# Varying an antibody Fv against a PqqD family chaperone

A tyrosine on one of the target's strands sits where the two antibody chains meet, touched by loops from both. The target is a PqqD family chaperone of lasso peptide biosynthesis, and the site runs across its strands to a neighboring helical surface.

Target sequence: MSHTFALMPHVSLAETDDGAVLLHERTGRYWQLNATGLSVLRRLTGGDTPEQAASALASQHALPETRARDDVAALLASLRSADLLRESR

Starting Fv: VH: QVQLVQSGAEVKKPGSSVKVSCKASGYTFTSYMISWVRQAPGQGLEYLGYIYPKDGVANYNDKFKGRVTITADKSTSTAYMELSSLRSEDTAVYYCARANPYSPRYSLDVWGQGTMVTVSS VL: DVVMTQSPLSLPVTLGQPASISCRSSQSLDRLLVNTSLYWFQQRPGQSPRRLIYKVSNRDSGVPDRFSGSGSGTDFTLKISRVEAEDVGVYYCMQELSKRQTFGQGTKLEIK

Predicted complex (target, then binder):
């Protein structure tokens, strides 16, 4: 069984010209993702592991793997601590 | 044009509550958040919280948790900030400002004129 | 919370000379995956704050081009190329990360 990520039930995503906004409809907390951040989120909710999403990010943006891994991990930690994202099976 | 007009100055005793209004005009009230910021005499700006009038959801600075209540009335395009259990250090000018979660270009771009709240014995 | 620290807190400047205000954040605001939300405000004596700059370097309409913002990471700067009498007031930086708006302490600009 693969581990995937999902938006929490009370979270809306609105695409914008600059990327996307995640809004927690109960707490009013929000995150302003840029286009790259939205792409990473879509990979994670589409079944990528954090490592797979980080490798894609590093490849597409010519970044060191360690930087990409740190950035994906930081995004995940922020979204989970704000109750915007959860790990699902 | 876009305006935020606040209620008048208030003088309050310690332990009481104050409710400041902020009436919006010139834009779609439910499309923007209203943030509340205060400034004690001779001090800097301090964030209190915000409300999204579309759904009435408010978010607060933890420093004020339990003492601040932010509400909105869509029918009058008016937001309210109520601060309870007032102390002398709550003496400040209280500002409302509009914000937009979908674009930094529209965050805190328009401010109300401020409401002086004085807390004294 | 992200703490914003300004320096100097008091800035006396001769008319026509440049001024520079520093703002340092307790955490990097460089977010590869999120937009950077760093703002500058001016508060003239007796007035409400007025936004000057959003997203580090974008001047608002009606803000003179002698004002410029720059920076990245933890270090941000507001520059005034030639200070005019109307520039007297207090300047604040602010960050807006995760709806946690935090302001710097303010820099009081005065004509000496």
């Amino acid at each position: 069984m693969s581990h995937t990520f999902a938006l929490m039930p009370h979270v809306s995503l609105a695409e914008t010209d600059d990327g996307a906004v995640l809004l927690h409809e109960r707490t009013g907390r929000y995150w302003q993702l840029n286009a790259t951040g939205l792409s990473v989120l879509r990979r994670l909710t589409g079944g990528d592991t954090p490592e797979q999403a980080a490798s894609a990010l590093a490849s597409q943006h010519a970044l060191p793997e360690t930087r990409a891994r740190d950035d994906v991990a930081a995004l995940l930690a922020s979204l989970r601590s704000a109750d915007l994202l959860r790990e699902s099976r | 044009q876009v305006q935020l007009v606040q209620s008048g100055a208030e003088v309050k005793k310690p332990g009481s509550s104050v409710k400041v209004s902020c009436k919006a005009s010139g834009y779609t009230f439910t499309s923007y958040m209203i943030s509340w910021v205060r400034q004690a005499p001779g001090q800097g700006l301090e964030y209190l919280g915000y409300i999204y009038p579309k759904d009435g959801v408010a978010n607060y600075n933890d420093k004020f948790k339990g003492r601040v209540t932010i509400t909105a009335d869509k029918s009058t395009s008016t937001a309210y900030m109520e601060l309870s259990s007032l102390r002398s250090e709550d003496t400040a000018v209280y500002y409302c400002a509009r914000a937009n979660p979908y674009s930094p270009r529209y965050s805190l771009d328009v401010w109300g004129q401020g409401t002086m709240v004085t807390v004294s014995s | 919370d992200v703490v914003m620290t300004q320096s100097p807190l008091s800035l006396p400047v001769t008319l026509g000379q440049p001024a520079s205000i520093s703002c340092r954040s307790s955490q990097s605001l460089d977010r590869l995956l999120v937009n950077t939300s760093l703002y500058w405000f001016q508060q003239r004596p007796g007035q409400s704050p007025r936004r000057l700059i959003y997203k580090v370097s974008n001047r608002d309409s009606g803000v003179p081009d002698r004002f410029s913002g720059s920076g990245s990471g933890t270090d941000f700067t507001l520059k005034i190329s030639r200070v005019e009498a109307e520039d007297v007031g207090v300047y604040y930086c602010m960050q807006e990360l995760s709806k946690r708006q935090t302001f710097g302490q303010g820099t009081k600009l005065e004509i000496k």

All structures and binding outcomes here come from a computer model, and none is a laboratory measurement. Binder residues are marked HC for the heavy chain or LC for the light chain, numbered sequentially along each. Every candidate is made from, and compared with, the running best, which at first is the starting Fv.

## HC N to D at position 100

With N changed to D at HC position 100, predicted affinity decreases. HC N100, in CDR-H3, only grazes target Q32, and the candidate cannot be placed reliably on the target. Aspartate is similar in shape, so its charge or the loss of a hydrogen bond donor may unsettle the loop. Asparagine stays.

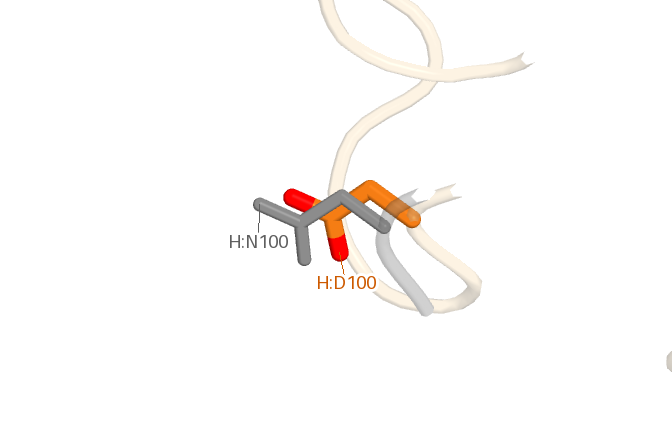
HC N to D at position 100 is overlaid on the earlier pose, old side chain gray and new orange, with no target residue (blue in other close-ups) near enough to draw. Here and below, any dashes link polar atoms that lie close in one sampled model; the text goes by what most predictions agree on, which may be fewer bonds.

## HC Y to P at position 102

For Y to P at HC position 102, modelled binding suffers greatly. This CDR-H3 tyrosine lies against target A14, T16 and V21, whereas the candidate yields no trustworthy complex. Proline probably cannot cover that patch and may also bend the loop, so it is dropped.

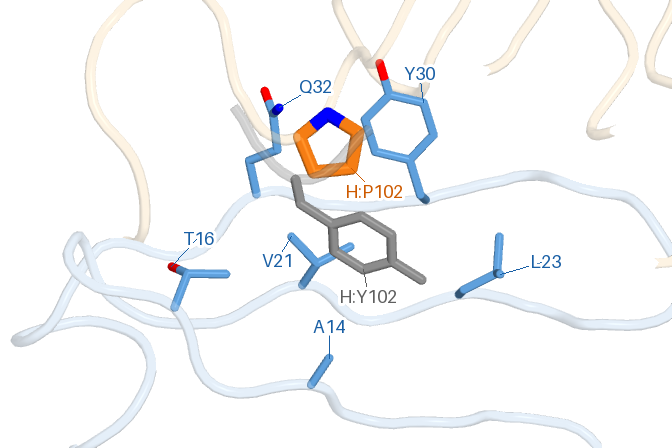
HC Y to P at position 102 is overlaid on the earlier pose near target A14, T16 and V21.

## HC Y to T at position 50

Should Y to T at HC position 50 be adopted, the target is expected to be held more weakly. HC Y50, in CDR-H2, rests on target G28 and hydrogen bonds to its backbone. Threonine is probably too short to do likewise, though the candidate's placement is too uncertain to show the cause. Tyrosine is retained.

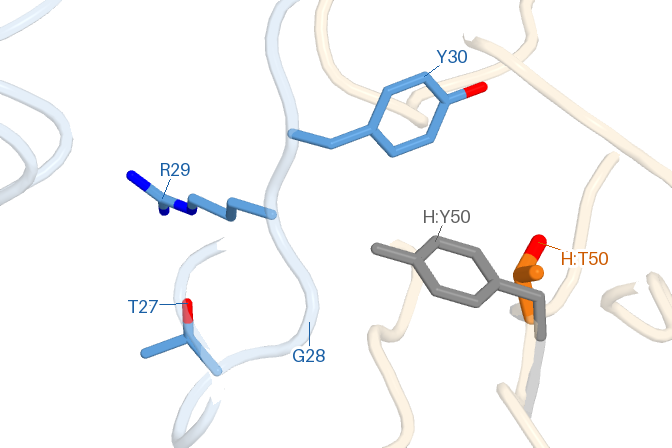
HC Y to T at position 50 is overlaid on the earlier pose beside target T27 through Y30.

## LC V to G at position 34

If V to G at LC position 34 is introduced, binding is predicted to weaken sharply. This CDR-L1 valine merely brushes target Q32, L33 and N34, so direct contact explains little. The candidate has no dependable binding arrangement, perhaps because glycine loosens a loop whose neighboring residues bond to the target through their backbone. Valine remains.

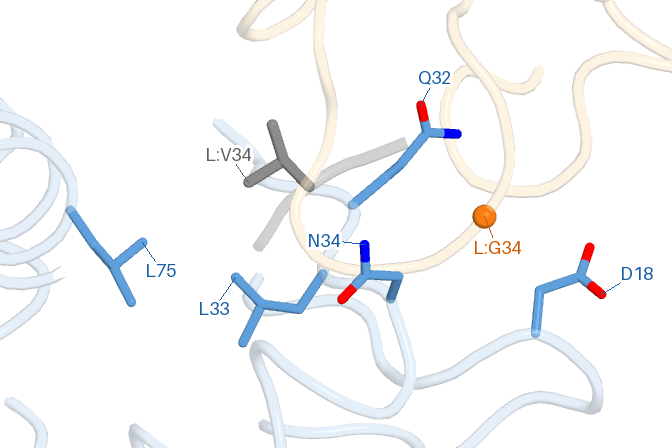
LC V to G at position 34 is overlaid on the earlier pose near target Q32, L33 and N34.

## HC P to Q at position 101

Taken alone, P to Q at HC position 101 is predicted to give much looser binding than the running best. The CDR-H3 proline presses against target Y30 while its backbone hydrogen bonds to target Q32. Its rigid ring plausibly positions both contacts. With glutamine the complex is uncertain, and the mutation is left behind.

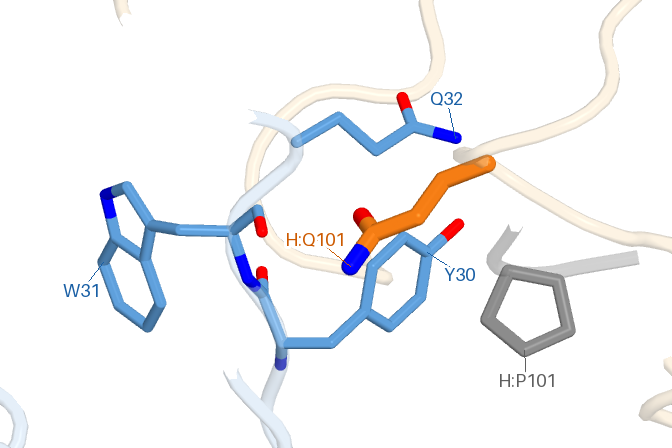
HC P to Q at position 101 is overlaid on the earlier pose beside target Y30, W31 and Q32.

## HC Y to M at position 50

With Y changed to M at HC position 50, affinity is expected to decrease. Methionine offers bulk but lacks the hydroxyl that bonds to the backbone of target G28. That bond may matter in the starting Fv, although no reliable pose is available to check. The running best is unchanged.

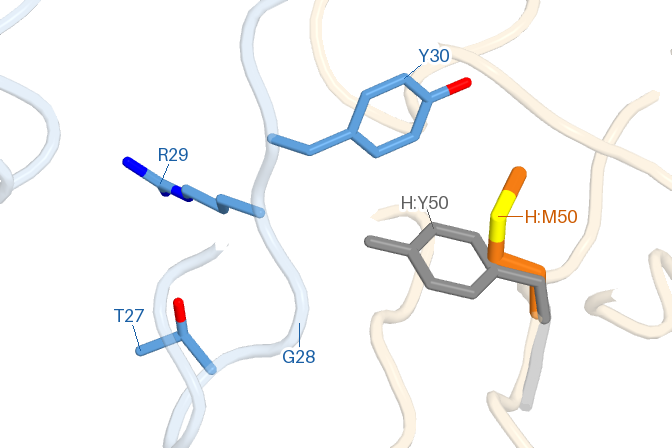
HC Y to M at position 50 is overlaid on the earlier pose beside target T27 through Y30.

## HC P to N at position 104

As for P to N at HC position 104, computed binding suffers. The proline makes only glancing contact with target Q32, and the model cannot settle the candidate on the target. Because proline restricts backbone rotation, its contribution may be to shape CDR-H3. It is kept.

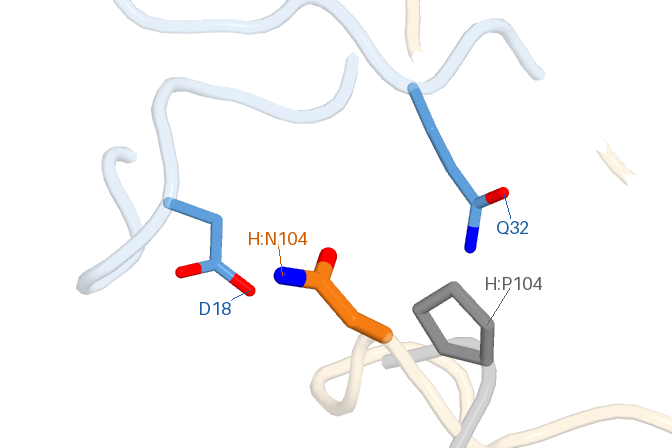
HC P to N at position 104 is overlaid on the earlier pose near target D18 and Q32.

## LC S to N at position 98

Should S to N at LC position 98 be adopted, the target is predicted to be held more tightly. Both residues sit against target W31 from CDR-L3, so the contacts do not explain the gain. The larger amide might fit the tryptophan better or offer more ways to hydrogen bond. This candidate becomes the running best.

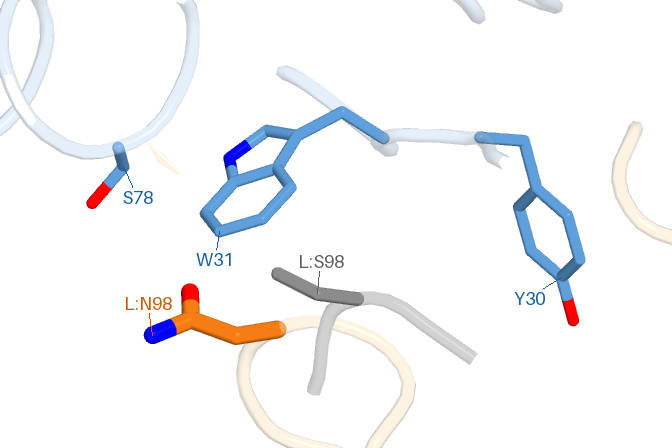
LC S to N at position 98 is shown with target Y30, W31 and S78.

## LC L to V at position 32

If L to V at LC position 32 is introduced, modelled binding weakens greatly. This CDR-L1 position keeps its backbone hydrogen bond to target N34 and its contact with D71, but now touches target L63 instead of L57. The shorter valine apparently cannot reach the helix at L57, and the new contact seems a poor substitute. Leucine stays.

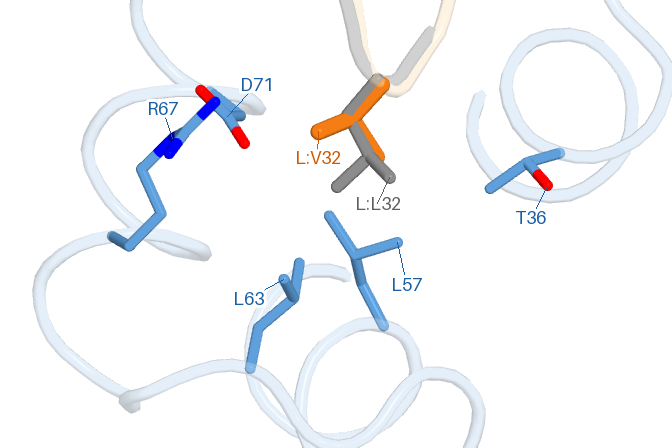
LC L to V at position 32 is shown with target L57, L63 and D71.

## HC D to Y at position 55

On its own, D to Y at HC position 55 is predicted to give far tighter binding than the running best. The CDR-H2 aspartate scarcely reaches target E25, while tyrosine lies against target L23 and E25 and hydrogen bonds to the latter. The gain plausibly comes from removing an acid near another acid while covering a hydrophobic side chain.

Elsewhere, LC L32 gains contact with target L63, HC Y50 stops resting on target G28, and LC R100 is no longer close to the like-charged target R29. The mutation is carried forward.

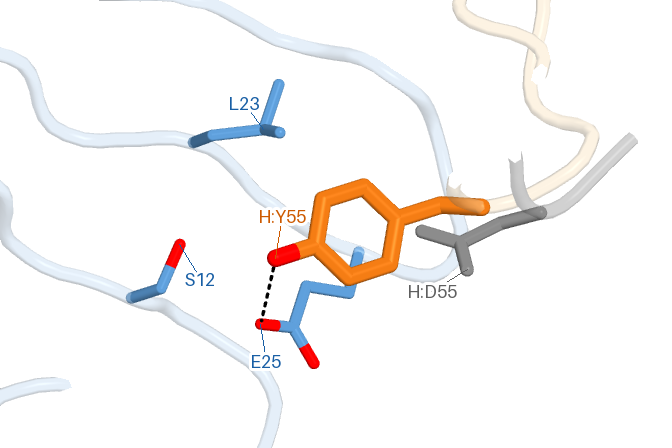
HC D to Y at position 55 is shown with target S12, L23 and E25.

## HC Y to R at position 102

With Y changed to R at HC position 102, predicted affinity falls. Arginine still touches target A14 and T16 but loses V21. A flexible, charged chain seems to cover this largely nonpolar patch less well than tyrosine's flat ring, and the candidate is set aside.

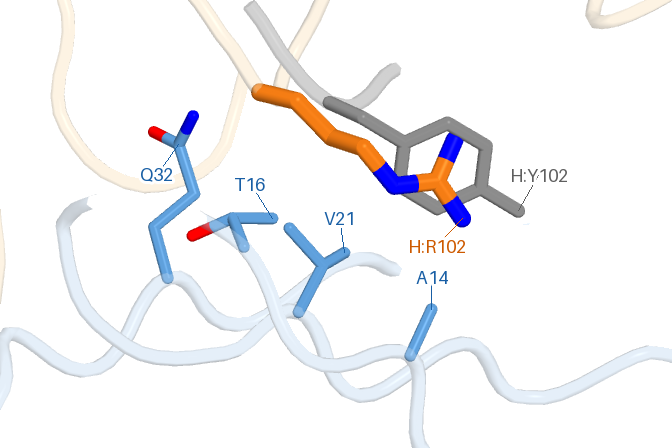
HC Y to R at position 102 is shown with target A14, T16, V21 and Q32.

## LC K to Y at position 55

For K to Y at LC position 55, computed binding suffers badly. The CDR-L2 lysine forms a salt bridge with target D18, whereas tyrosine only leans on it. Hydrogen bonds from LC R31 to target N34 and from LC N98 to target Q32 also disappear, while HC Y102 and LC V34 gain contacts. The lost charge pair is the likeliest cause, and lysine is retained.

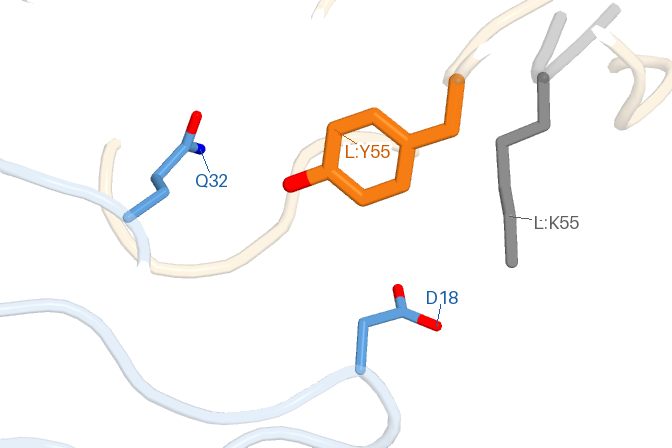
LC K to Y at position 55 is shown with target D18 and Q32.

## HC Y to F at position 102

Should Y to F at HC position 102 be adopted, the target is expected to be held more weakly. Phenylalanine keeps the contacts with target A14 and V21 but loses T16. Together with the proline and arginine results, this suggests that spanning the patch takes both the ring and its hydroxyl tip. Tyrosine stays.

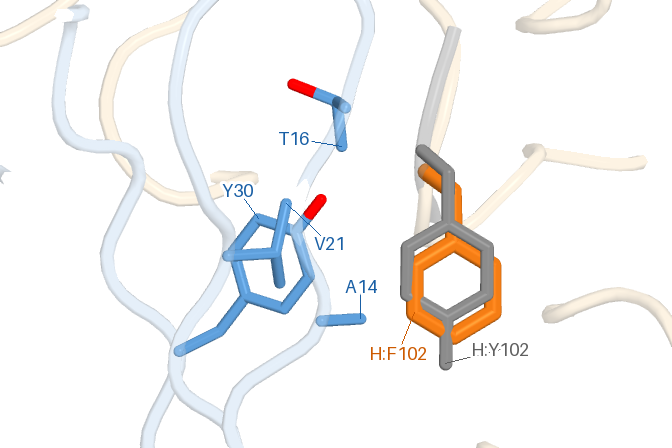
HC Y to F at position 102 is shown with target A14, T16, V21 and Y30.

## LC K to D at position 99

If K to D at LC position 99 is introduced, predicted binding improves. The CDR-L3 lysine simply rests against target Y30. Aspartate keeps that contact, forms a salt bridge with target R29, and hydrogen bonds to the Y30 backbone through both its side chain and its own backbone. Next door, the LC N98 backbone also gains a bond to target Y30.

Reversing the charge beside an arginine probably lets the loop settle along the strand. The mutation joins the running best.

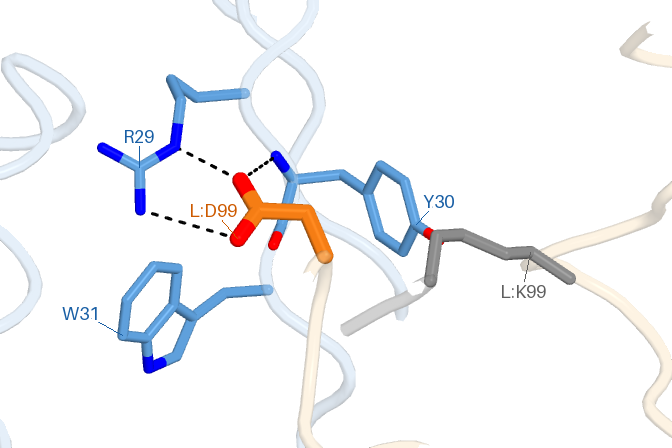
LC K to D at position 99 is shown with target R29, Y30 and W31.

## LC L to P at position 33

Taken alone, L to P at LC position 33 is expected to give far weaker binding than the running best. This CDR-L1 leucine nestles among target T36, G37, L57, D71 and L75 and pairs backbone to backbone with target N34. Proline retains only the L75 contact. It has neither leucine's reach nor a backbone NH, which likely accounts for the losses, and it is not kept.

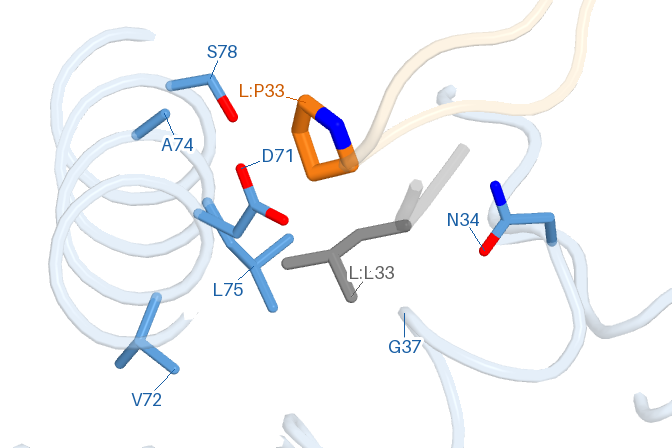
LC L to P at position 33 is shown with target N34, G37, D71 and L75.

## HC Y to A at position 50

With Y changed to A at HC position 50, predicted affinity stays about the same. Tyrosine here touches target G28 and Y30 and bonds to the G28 backbone, while alanine makes no lasting contact. However, HC N59 shifts its hydrogen bond from the backbone of target T27 to that of G28, and LC R31 regains its bond to target N34.

These shifts may compensate. Threonine and methionine were tried in the starting Fv, so the mutations adopted since may also make tyrosine easier to spare. Without a gain, the running best stands.

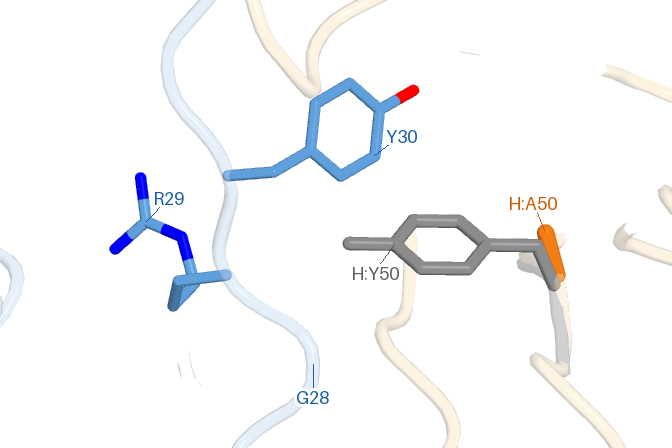
HC Y to A at position 50 is shown with target G28, R29 and Y30.

## The resulting design

The overall best combines D to Y at HC position 55, S to N at LC position 98 and K to D at LC position 99. It is predicted to bind far better than the starting Fv, with a confidently modelled interface.

Final Fv: VH: QVQLVQSGAEVKKPGSSVKVSCKASGYTFTSYMISWVRQAPGQGLEYLGYIYPKYGVANYNDKFKGRVTITADKSTSTAYMELSSLRSEDTAVYYCARANPYSPRYSLDVWGQGTMVTVSS VL: DVVMTQSPLSLPVTLGQPASISCRSSQSLDRLLVNTSLYWFQQRPGQSPRRLIYKVSNRDSGVPDRFSGSGSGTDFTLKISRVEAEDVGVYYCMQELNDRQTFGQGTKLEIK

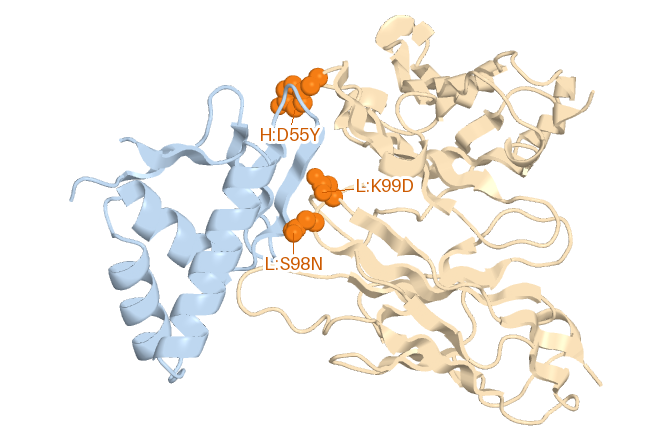
The whole final complex shows the target in pale blue, the binder in pale orange and the side chains that differ from the start as orange spheres.

## What this target wants from a binder

Over the strands, the predictions favor rings: tyrosine at HC 102 spanning target A14, T16 and V21, tyrosine at HC 55 covering target L23 and E25, and proline at HC 101 against target Y30. Beside target W31, asparagine is preferred to serine at LC 98. On the helical side, they favor leucines at LC 32 and 33, long enough to reach target L57 while their backbones bond to target N34.

They also favor complementary charges, with lysine at LC 55 facing target D18, aspartate at LC 99 facing target R29, and no acid at HC 55 near target E25.

The changes to avoid, by these predictions, are shortening those leucines, trimming HC Y102, putting proline at HC 102 or LC 33, and trading the LC K55 salt bridge for bulk. Contact alone is an imperfect guide: HC Y50 can give way to alanine in the improved design, while HC N100, HC P104 and LC V34 hardly touch the target yet outperform the replacements tried, possibly because they hold their loops in shape.